The target is a DUF3892 domain-containing protein from Caldimonas. The site considered here is a surface formed by strands, loops and a short stretch of helix.

Target sequence: MKEYEITCVTLAEGGTGHEHITHIGNLRGKWQLDLDTAISRIHQQLELFYTVDRHTGEHQYLRIVREEGKRPHLRVRAGGRWKDTLLELPPCNEHCALL

The starting binder is a nanobody (VHH): QVQLVESGGGLVQAGGSLRLSCAVSGRTSDIYVVGWFRQAPGKEREFVAGIYVAYDATYVADSAKGRFTISRDNAKNSVYLQMDSLKPEDTALYYCAATNRGFNPARGRADLYDYWGQGTQVTVSS

A model of the two together, with the target as the first chain:
């Protein structure tokens, strides 16, 4: 099972929450992946996605969140807690190729 | 605690260039984003450009795209704003600001920045 580091996210115009993330990606790797494809790969147990805690170096994994009234989306879960880590990442840019 | 000191402001003719510097000192290991803001008289403080220091990812406000470039020099603990093709509308007090928090790219919000410099004046004459 392949694991990929996430260093950037793209939000829908005007969106501020996790449910508004449209893409996840990696700035150094110059790739991005649309949210529905990322969710499908996690659900099918094909791929895992993680962030690296900038203070500890810990790999913290993205999990699928299903809340009533919201579209399925991704959040980091670590230490038994949901984190806002994805909302703290820079946006992906024009060099990030859509996979 | 983090201290920010801006320099490089001055009077310049329209079409000219200036390079602003922001010297960052103190507890710099926790700084995640450095940004430049500006405030013209009677206007609200406006985001100009920002840089995520861990990723060298930069963002420039639409009003400055193609004209301004933000960069940093790790060895000098400094962040720079290169301002080219200056217009009278760029006249303002320019502030350097820093935060140890990340934030979403809808990021022109001054209230997300914890540390502020005193500002350096840029005046662009026609």
């Amino acid at each position: 099972m392949k694991e990929y580091e996430i260093t950037c996210v793209t939000l829908a115009e005007g969106g501020t929450g996790h449910e508004h993330i449209t893409h996840i990606g990696n700035l150094r790797g110059k790739w991005q992946l649309d949210l529905d494809t990322a969710i499908s790969r996690i659900h099918q147990q094909l791929e895992l996605f993680y962030t690296v805690d900038r203070h500890t170096g810990e790999h913290q994994y993205l999990r699928i969140v299903r809340e009533e009234g919201k579209r399925p989306h991704l959040r980091v879960r670590a230490g038994g807690r949901w984190k806002d880590t994805l909302l703290e990442l820079p946006p992906c840019n024009e060099h990030c190729a859509l996979l | 605690q983090v201290q920010l000191v801006e320099s490089g402001g001055g009077l310049v003719q329209a079409g000219g260039s200036l390079r602003l510097s922001c010297a960052v000192s103190g507890r710099t290991s926790d700084i995640y984003v450095v940004g430049w803001f500006r405030q013209a008289p009677g206007k609200e403080r406006e985001f100009v450009a920002g840089i995520y220091v861990a990723y060298d990812a930069t963002y420039v406000a639409d009003s400055a795209k193609g004209r301004f470039t933000i960069s940093r020099d790790n060895a000098k603990n400094s962040v720079y704003l290169q301002m080219d093709s200056l217009k009278p509308e760029d006249t303002a007090l320019y502030y350097c600001a820093a935060t140890n928090r990340g934030f979403n790219p809808a990021r022109g919000r001054a209230d997300l920045y914890d540390y502020w410099g005193q500002g350096t004046q840029v005046t662009v004459s026609s």

Numbering runs sequentially along each chain, with no antibody scheme. None of these binders has been made or assayed, so all structures and effects on binding are predictions. Each design is built on, and compared with, the best one so far, called the parent.

What does Y52R do in the binder's CDR2?

Predicted affinity falls. Neither the starting nanobody nor this variant docks reliably, so contacts cannot explain the cost of trading an aromatic ring for a flexible, positive side chain. Tyr52 stays.

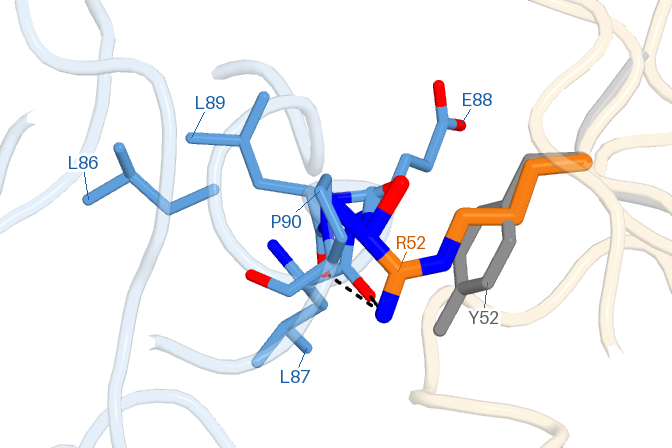
Y52R is shown with the old side chain in gray, the new one in orange, and target residues Leu86 to Pro90 in blue. Dashes in these pictures mark polar contacts in a single prediction; only those that persist from model to model count as bonds in the text.

What about Y32I in CDR1 together with P105V in CDR3?

The pair is predicted to be helpful, and this design becomes the parent. The binder now adopts a defined position, with Ile32 grazing the target's Arg54 and Glu88, and Val105 resting against its Thr16. Both new side chains are branched and nonpolar, but their contributions cannot be separated.

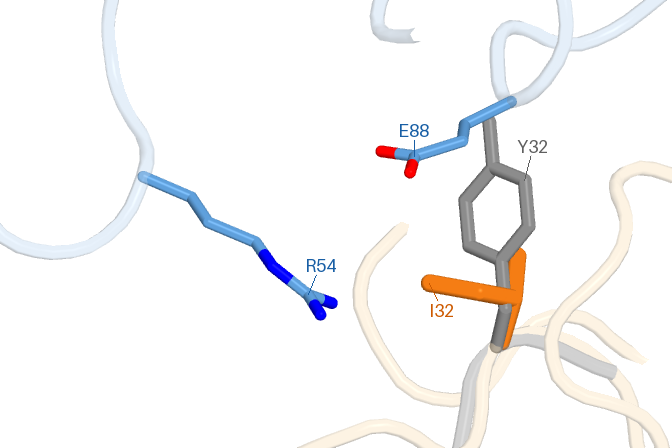
Y32I is shown with target Arg54 and Glu88.

How does G102T fare in CDR3?

Predicted affinity falls sharply. The parent's Gly102 lightly brushes target Leu87 and Glu88, and with threonine there the binder has no dependable placement. The loop may lack room for a side chain beside this helix.

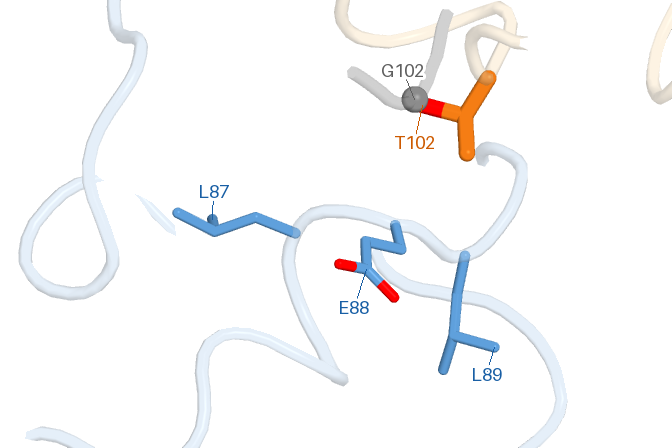
G102T is shown with target Leu87, Glu88 and Leu89.

And G102Y, at the same position?

It is predicted to be very harmful, and the docking again becomes uncertain. Since both a small and a large replacement fail, the loop probably needs glycine's minimal size or its unusual backbone freedom. Gly102 is kept.

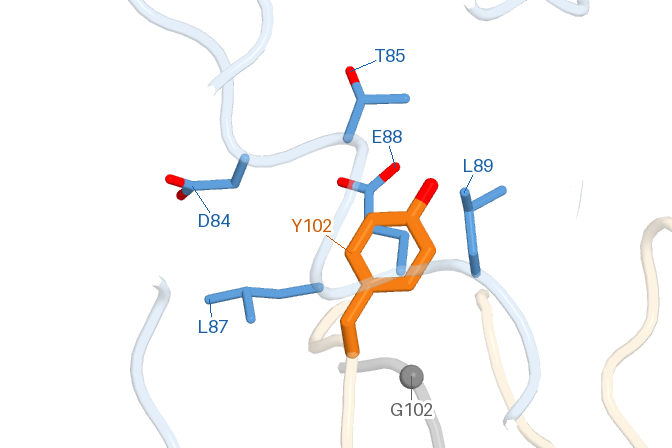
G102Y is overlaid on the parent's pose near target Asp84, Thr85, Leu87 and Glu88.

What happens with Y59D in CDR2?

Predicted affinity falls steeply, so the mutation is dropped. Binder Tyr59 lies against target Pro91, whereas the aspartate variant finds no reliable fit. Aromatic rings pair well with proline rings, and a short, charged side chain likely cannot replace that surface.

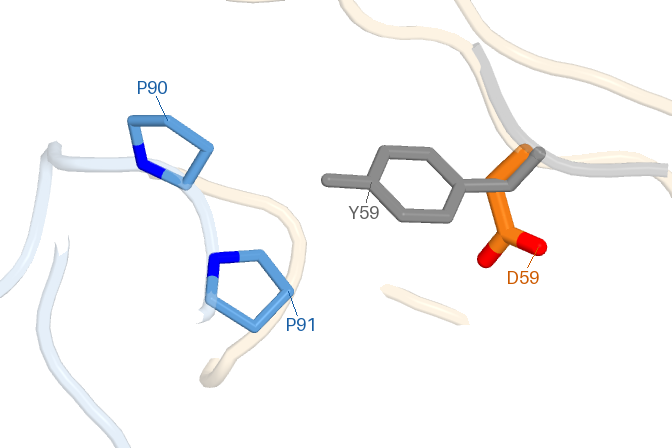
Y59D is shown with target Pro90 and Pro91.

What is the effect of A54E in CDR2?

Predicted affinity is about unchanged. Binder Ala54 only just reaches target Arg54, while Glu54 forms a salt bridge with it, and binder Tyr55 also comes to rest on that arginine. The cost of stripping water from the charges may cancel their attraction. The parent keeps alanine.

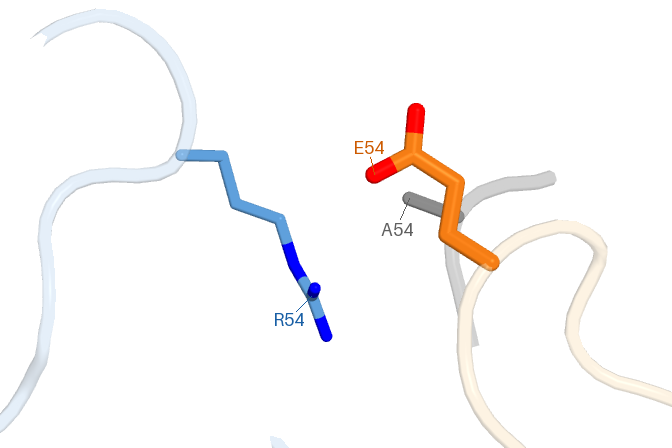
A54E is shown with target Arg54.

How does R107Y in CDR3 compare?

Predicted affinity rises, and the mutation is carried forward. Arg107 only skims target Leu11, Ala12, Gly14 and Gly15, but Tyr107 sits against Pro91, and the binder shifts. Its Tyr52 gives up a hydrogen bond to the backbone of target Leu89 and also meets Pro91. Its Tyr55 leaves target Pro90 to lie on Thr7 and hydrogen-bond to Glu5. The gain plausibly comes from gathering aromatic rings around Pro91, together with the new placement.

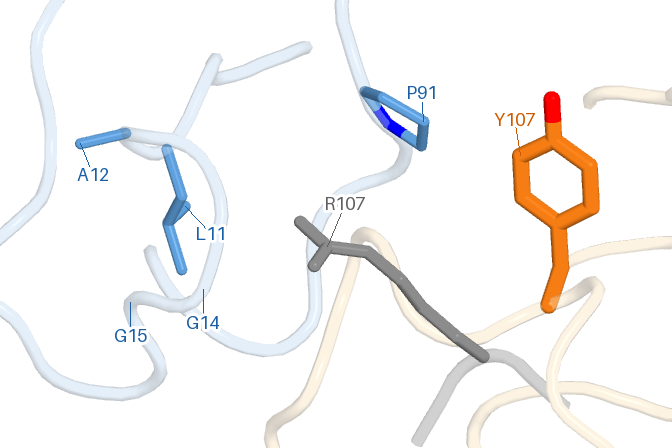
R107Y is shown with target Leu11, Ala12, Gly14, Gly15 and Pro91.

What does A54Q do in this parent?

It is predicted to be helpful and is kept. Ala54 makes only glancing contact with target Glu88, Leu89 and Pro90, whereas Gln54 hydrogen-bonds to the backbone of target Val52 and lies along Arg54. The backbones of binder Asp30 and Ile31 also gain hydrogen bonds to Arg54, though binder Phe103 loses its packing against target Thr16. Glutamine's amide can donate a hydrogen bond, which may set it apart from glutamate, although the two are tried in different parents.

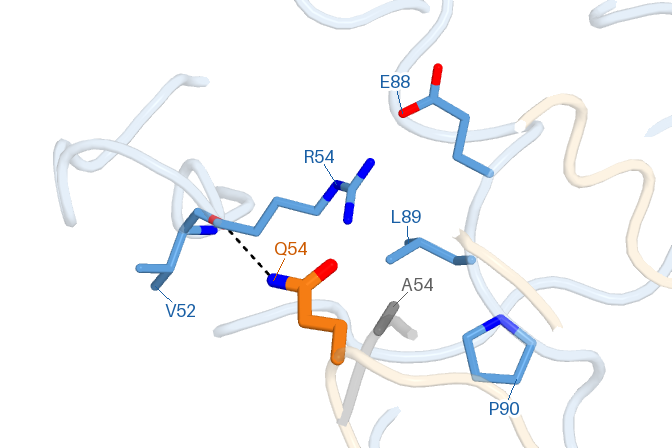
A54Q is shown with target Val52, Arg54 and Glu88 to Pro90.

What about I31D in CDR1?

Predicted affinity falls a long way, and no clear binding mode remains. Ile31 bonds to target Arg54 through its backbone, which aspartate could also do, so that contact does not explain the loss. A charged side chain may be poorly accommodated here. Ile31 stays.

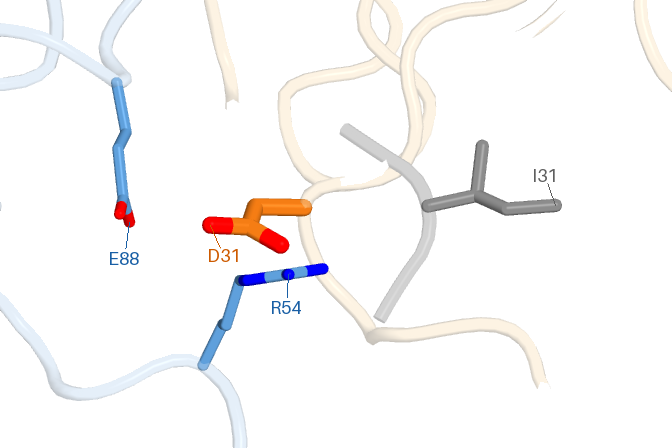
I31D is overlaid on the parent's pose near target Arg54 and Glu88.

How do Q54Y, Y55F and F103I act together?

They are predicted to be harmful, and the parent stands. Tyr54 still lies on target Arg54 but lacks the bond to Val52. Phe55 contacts target Thr7, Leu89 and Pro90 but has no hydroxyl for Glu5, and Ile103 merely brushes Leu87. Binder Ser29 and Ile31 lose their backbone bonds to Arg54, and binder Asn104 loses its bond to the backbone of target Val9. The thinner hydrogen-bond network is a likely cause, though no single mutation can be blamed.

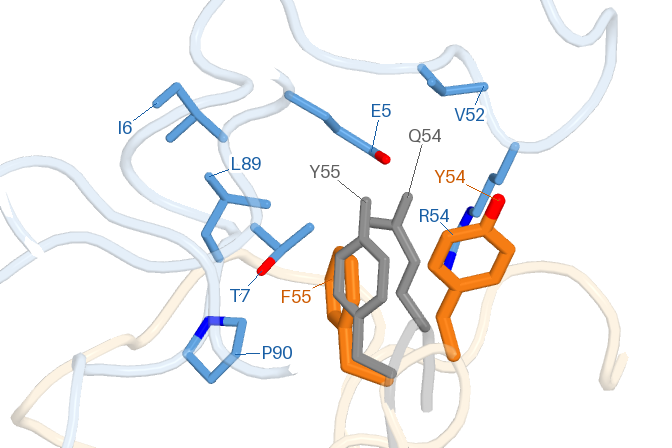
Y55F and Q54Y are shown with target Glu5, Thr7, Val52, Arg54, Leu89 and Pro90.

What follows from D30W, I31D and Y55A?

Predicted affinity falls heavily, and the design, which has no settled placement, is discarded. In the parent, Asp30 and Ile31 hold target Arg54 through their backbones, while Tyr55 engages Glu5, Thr7 and Pro90 with a ring and hydroxyl that alanine lacks. I31D alone is already predicted to be very harmful, so this says little about the other two.

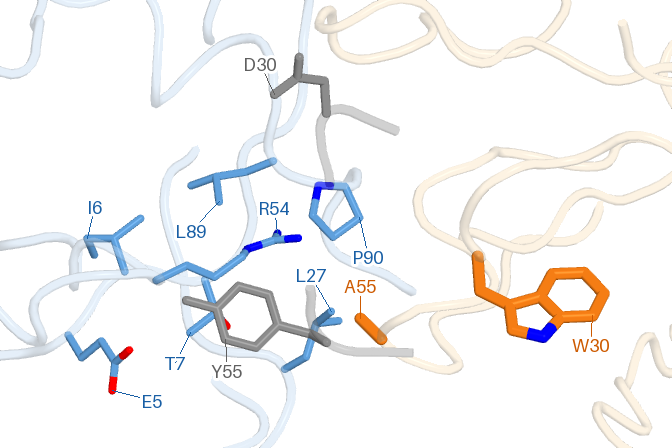
Y55A and D30W are shown with target Glu5, Thr7, Leu27, Arg54 and Pro90.

And from D30S, I31R, I32L and R109G?

This set is predicted to be strongly harmful and is not kept. It rewrites the CDR1 stretch that bonds to target Arg54 and, through Ile32, leans on Glu88; binder Arg109 has no lasting contact. The variant cannot be placed with confidence. That fits a dislike of charge at binder position 31, but any of the mutations could contribute.

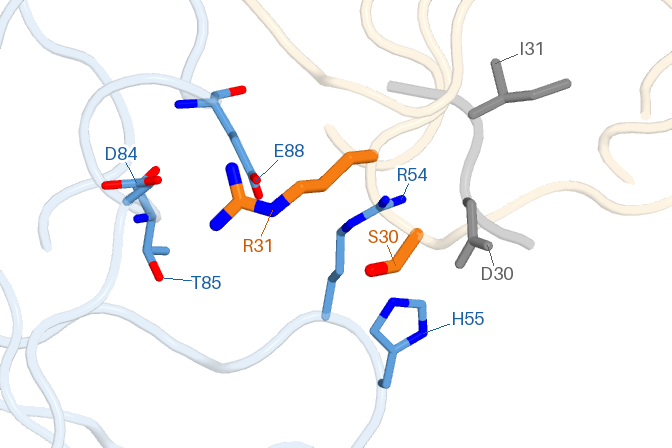
I31R and D30S are overlaid on the parent's pose near target Arg54, His55, Asp84 and Glu88.

What do Y55F, N100V, F103L and V105P do?

Predicted affinity rises, making this the parent. Phe55 stays on target Thr7 but loses the Glu5 bond and the Pro90 contact, and binder Asn104 also stops packing against Pro90. Val100 makes no steady contact, Leu103 grazes target Leu87, and the restored Pro105 sits on Leu11 as valine does in the previous parent. These contacts do not explain the gain, which might come from loop shape or rigidity.

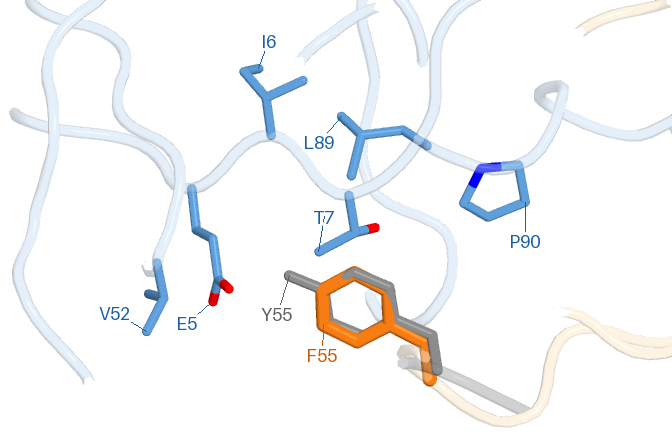
Y55F is shown with target Glu5, Thr7, Val52 and Pro90.

How about F55Y, T99S and G108R?

The combination is predicted to be helpful, and all three are carried forward. Tyr55 regains its hydrogen bond to target Glu5 while staying on Thr7, though binder Asp30 loses its backbone bond to target Arg54. Binder positions 99 and 108 have no persistent contact before or after. The hydroxyl is a plausible contributor, but this design does not isolate it.

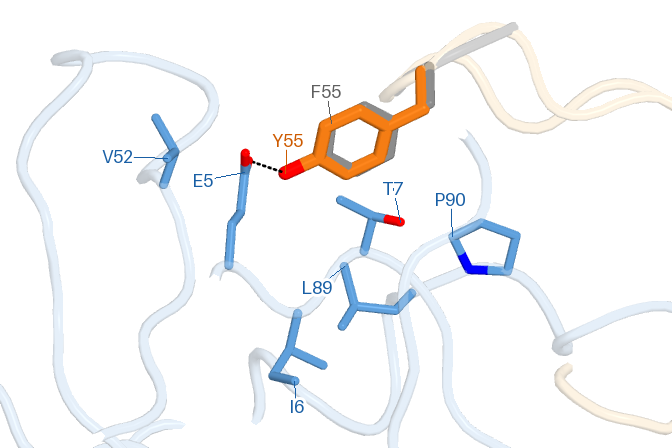
F55Y is shown with target Glu5, Thr7, Val52 and Pro90.

What happens with Q54S, Y55E and N104L?

Predicted affinity falls sharply, the docking becomes unreliable, and the parent is retained. Its Asn104 hydrogen-bonds to the target backbone at Val9, Leu89 and Pro90, which leucine's side chain cannot do. Ser54 is probably too short to reach target Val52, and Glu55 would replace a ring with a negative charge near target Glu5. Any of these could matter.

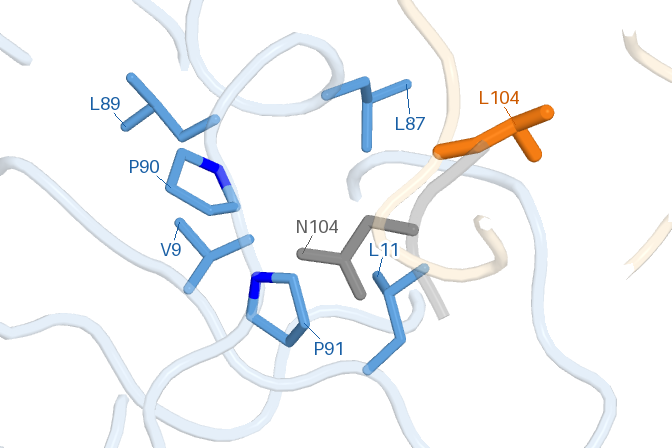
N104L is shown with target Val9, Leu11, Leu87 and Leu89 to Pro91.

What does pairing Q54A with L103F do?

It is predicted to be very harmful, so neither mutation is kept. Ala54 loses the hold on target Val52 and Arg54 and only skims Pro90, while binder Ile31 loses its backbone bond to Arg54. Phe103 lightly touches target Thr16 and Leu87, and binder Asn104 gains contact with Leu11. Given the earlier result for A54Q alone, losing glutamine is the likelier cause.

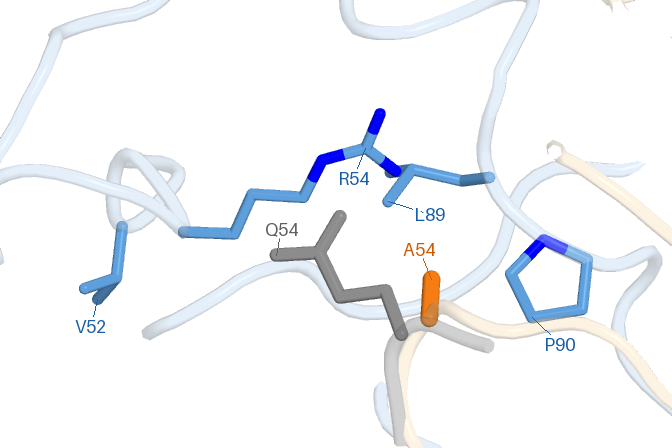
Q54A is shown with target Val52, Arg54, Leu89 and Pro90.

How does Y52F fare?

It is predicted to be harmless but brings no clear gain, so Tyr52 remains. Either ring lies across target Leu89, Pro90 and Pro91, suggesting that in this pose the ring matters and the hydroxyl is dispensable.

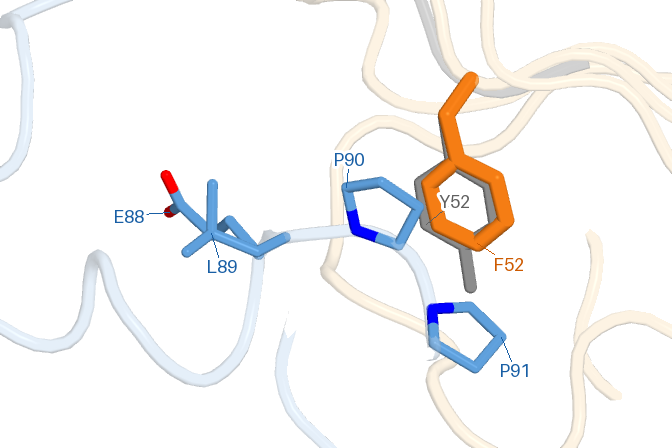
Y52F is shown with target Glu88 to Pro91.

Which design comes out best?

It is the one completed by F55Y, T99S and G108R. Its net changes from the start are Y32I, A54Q, T99S, N100V, F103L, R107Y and G108R. Its predicted affinity is far higher than the starting nanobody's, and its interface is confidently modelled.

Final sequence: QVQLVESGGGLVQAGGSLRLSCAVSGRTSDIIVVGWFRQAPGKEREFVAGIYVQYDATYVADSAKGRFTISRDNAKNSVYLQMDSLKPEDTALYYCAASVRGLNPAYRRADLYDYWGQGTQVTVSS

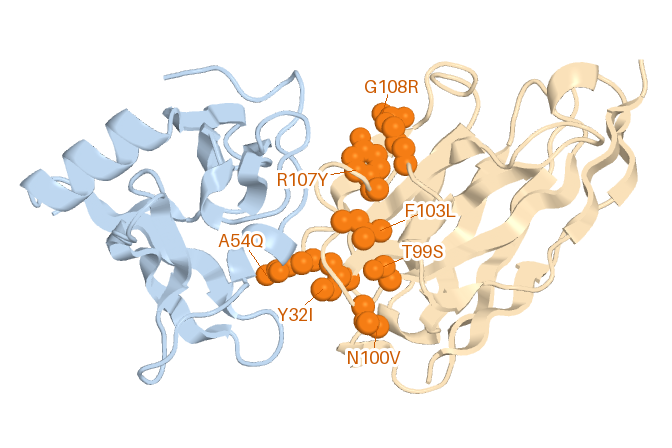
The final complex has the target in pale blue, the binder in pale orange, and side chains that differ from the start as orange spheres.

What does this target want from a binder?

The predictions favor aromatic rings around the target's Leu89, Pro90 and Pro91, supplied by binder Tyr59, Tyr107 and either tyrosine or phenylalanine at 52. They also favor amide side chains that bond to the target's backbone: Gln54 to Val52, and Asn104 to Val9, Leu89 and Pro90. Binder Tyr55 covers target Thr7 and bonds to Glu5, although phenylalanine there also appears in an improved design. In CDR1, the backbones of Ser29 and Ile31 hold target Arg54. Nonpolar binder residues complete the interface, with Ile32 on target Glu88, Ala57 on Pro90 and Pro105 on Leu11.

The predictions disfavor threonine or tyrosine in place of binder Gly102, aspartate at 31 or 59, arginine at 52, and combinations that remove the amides at 54 or 104. A salt bridge to target Arg54 brings no clear predicted gain where it is tried, so ring packing and hydrogen bonds involving the backbone appear to be the better guides.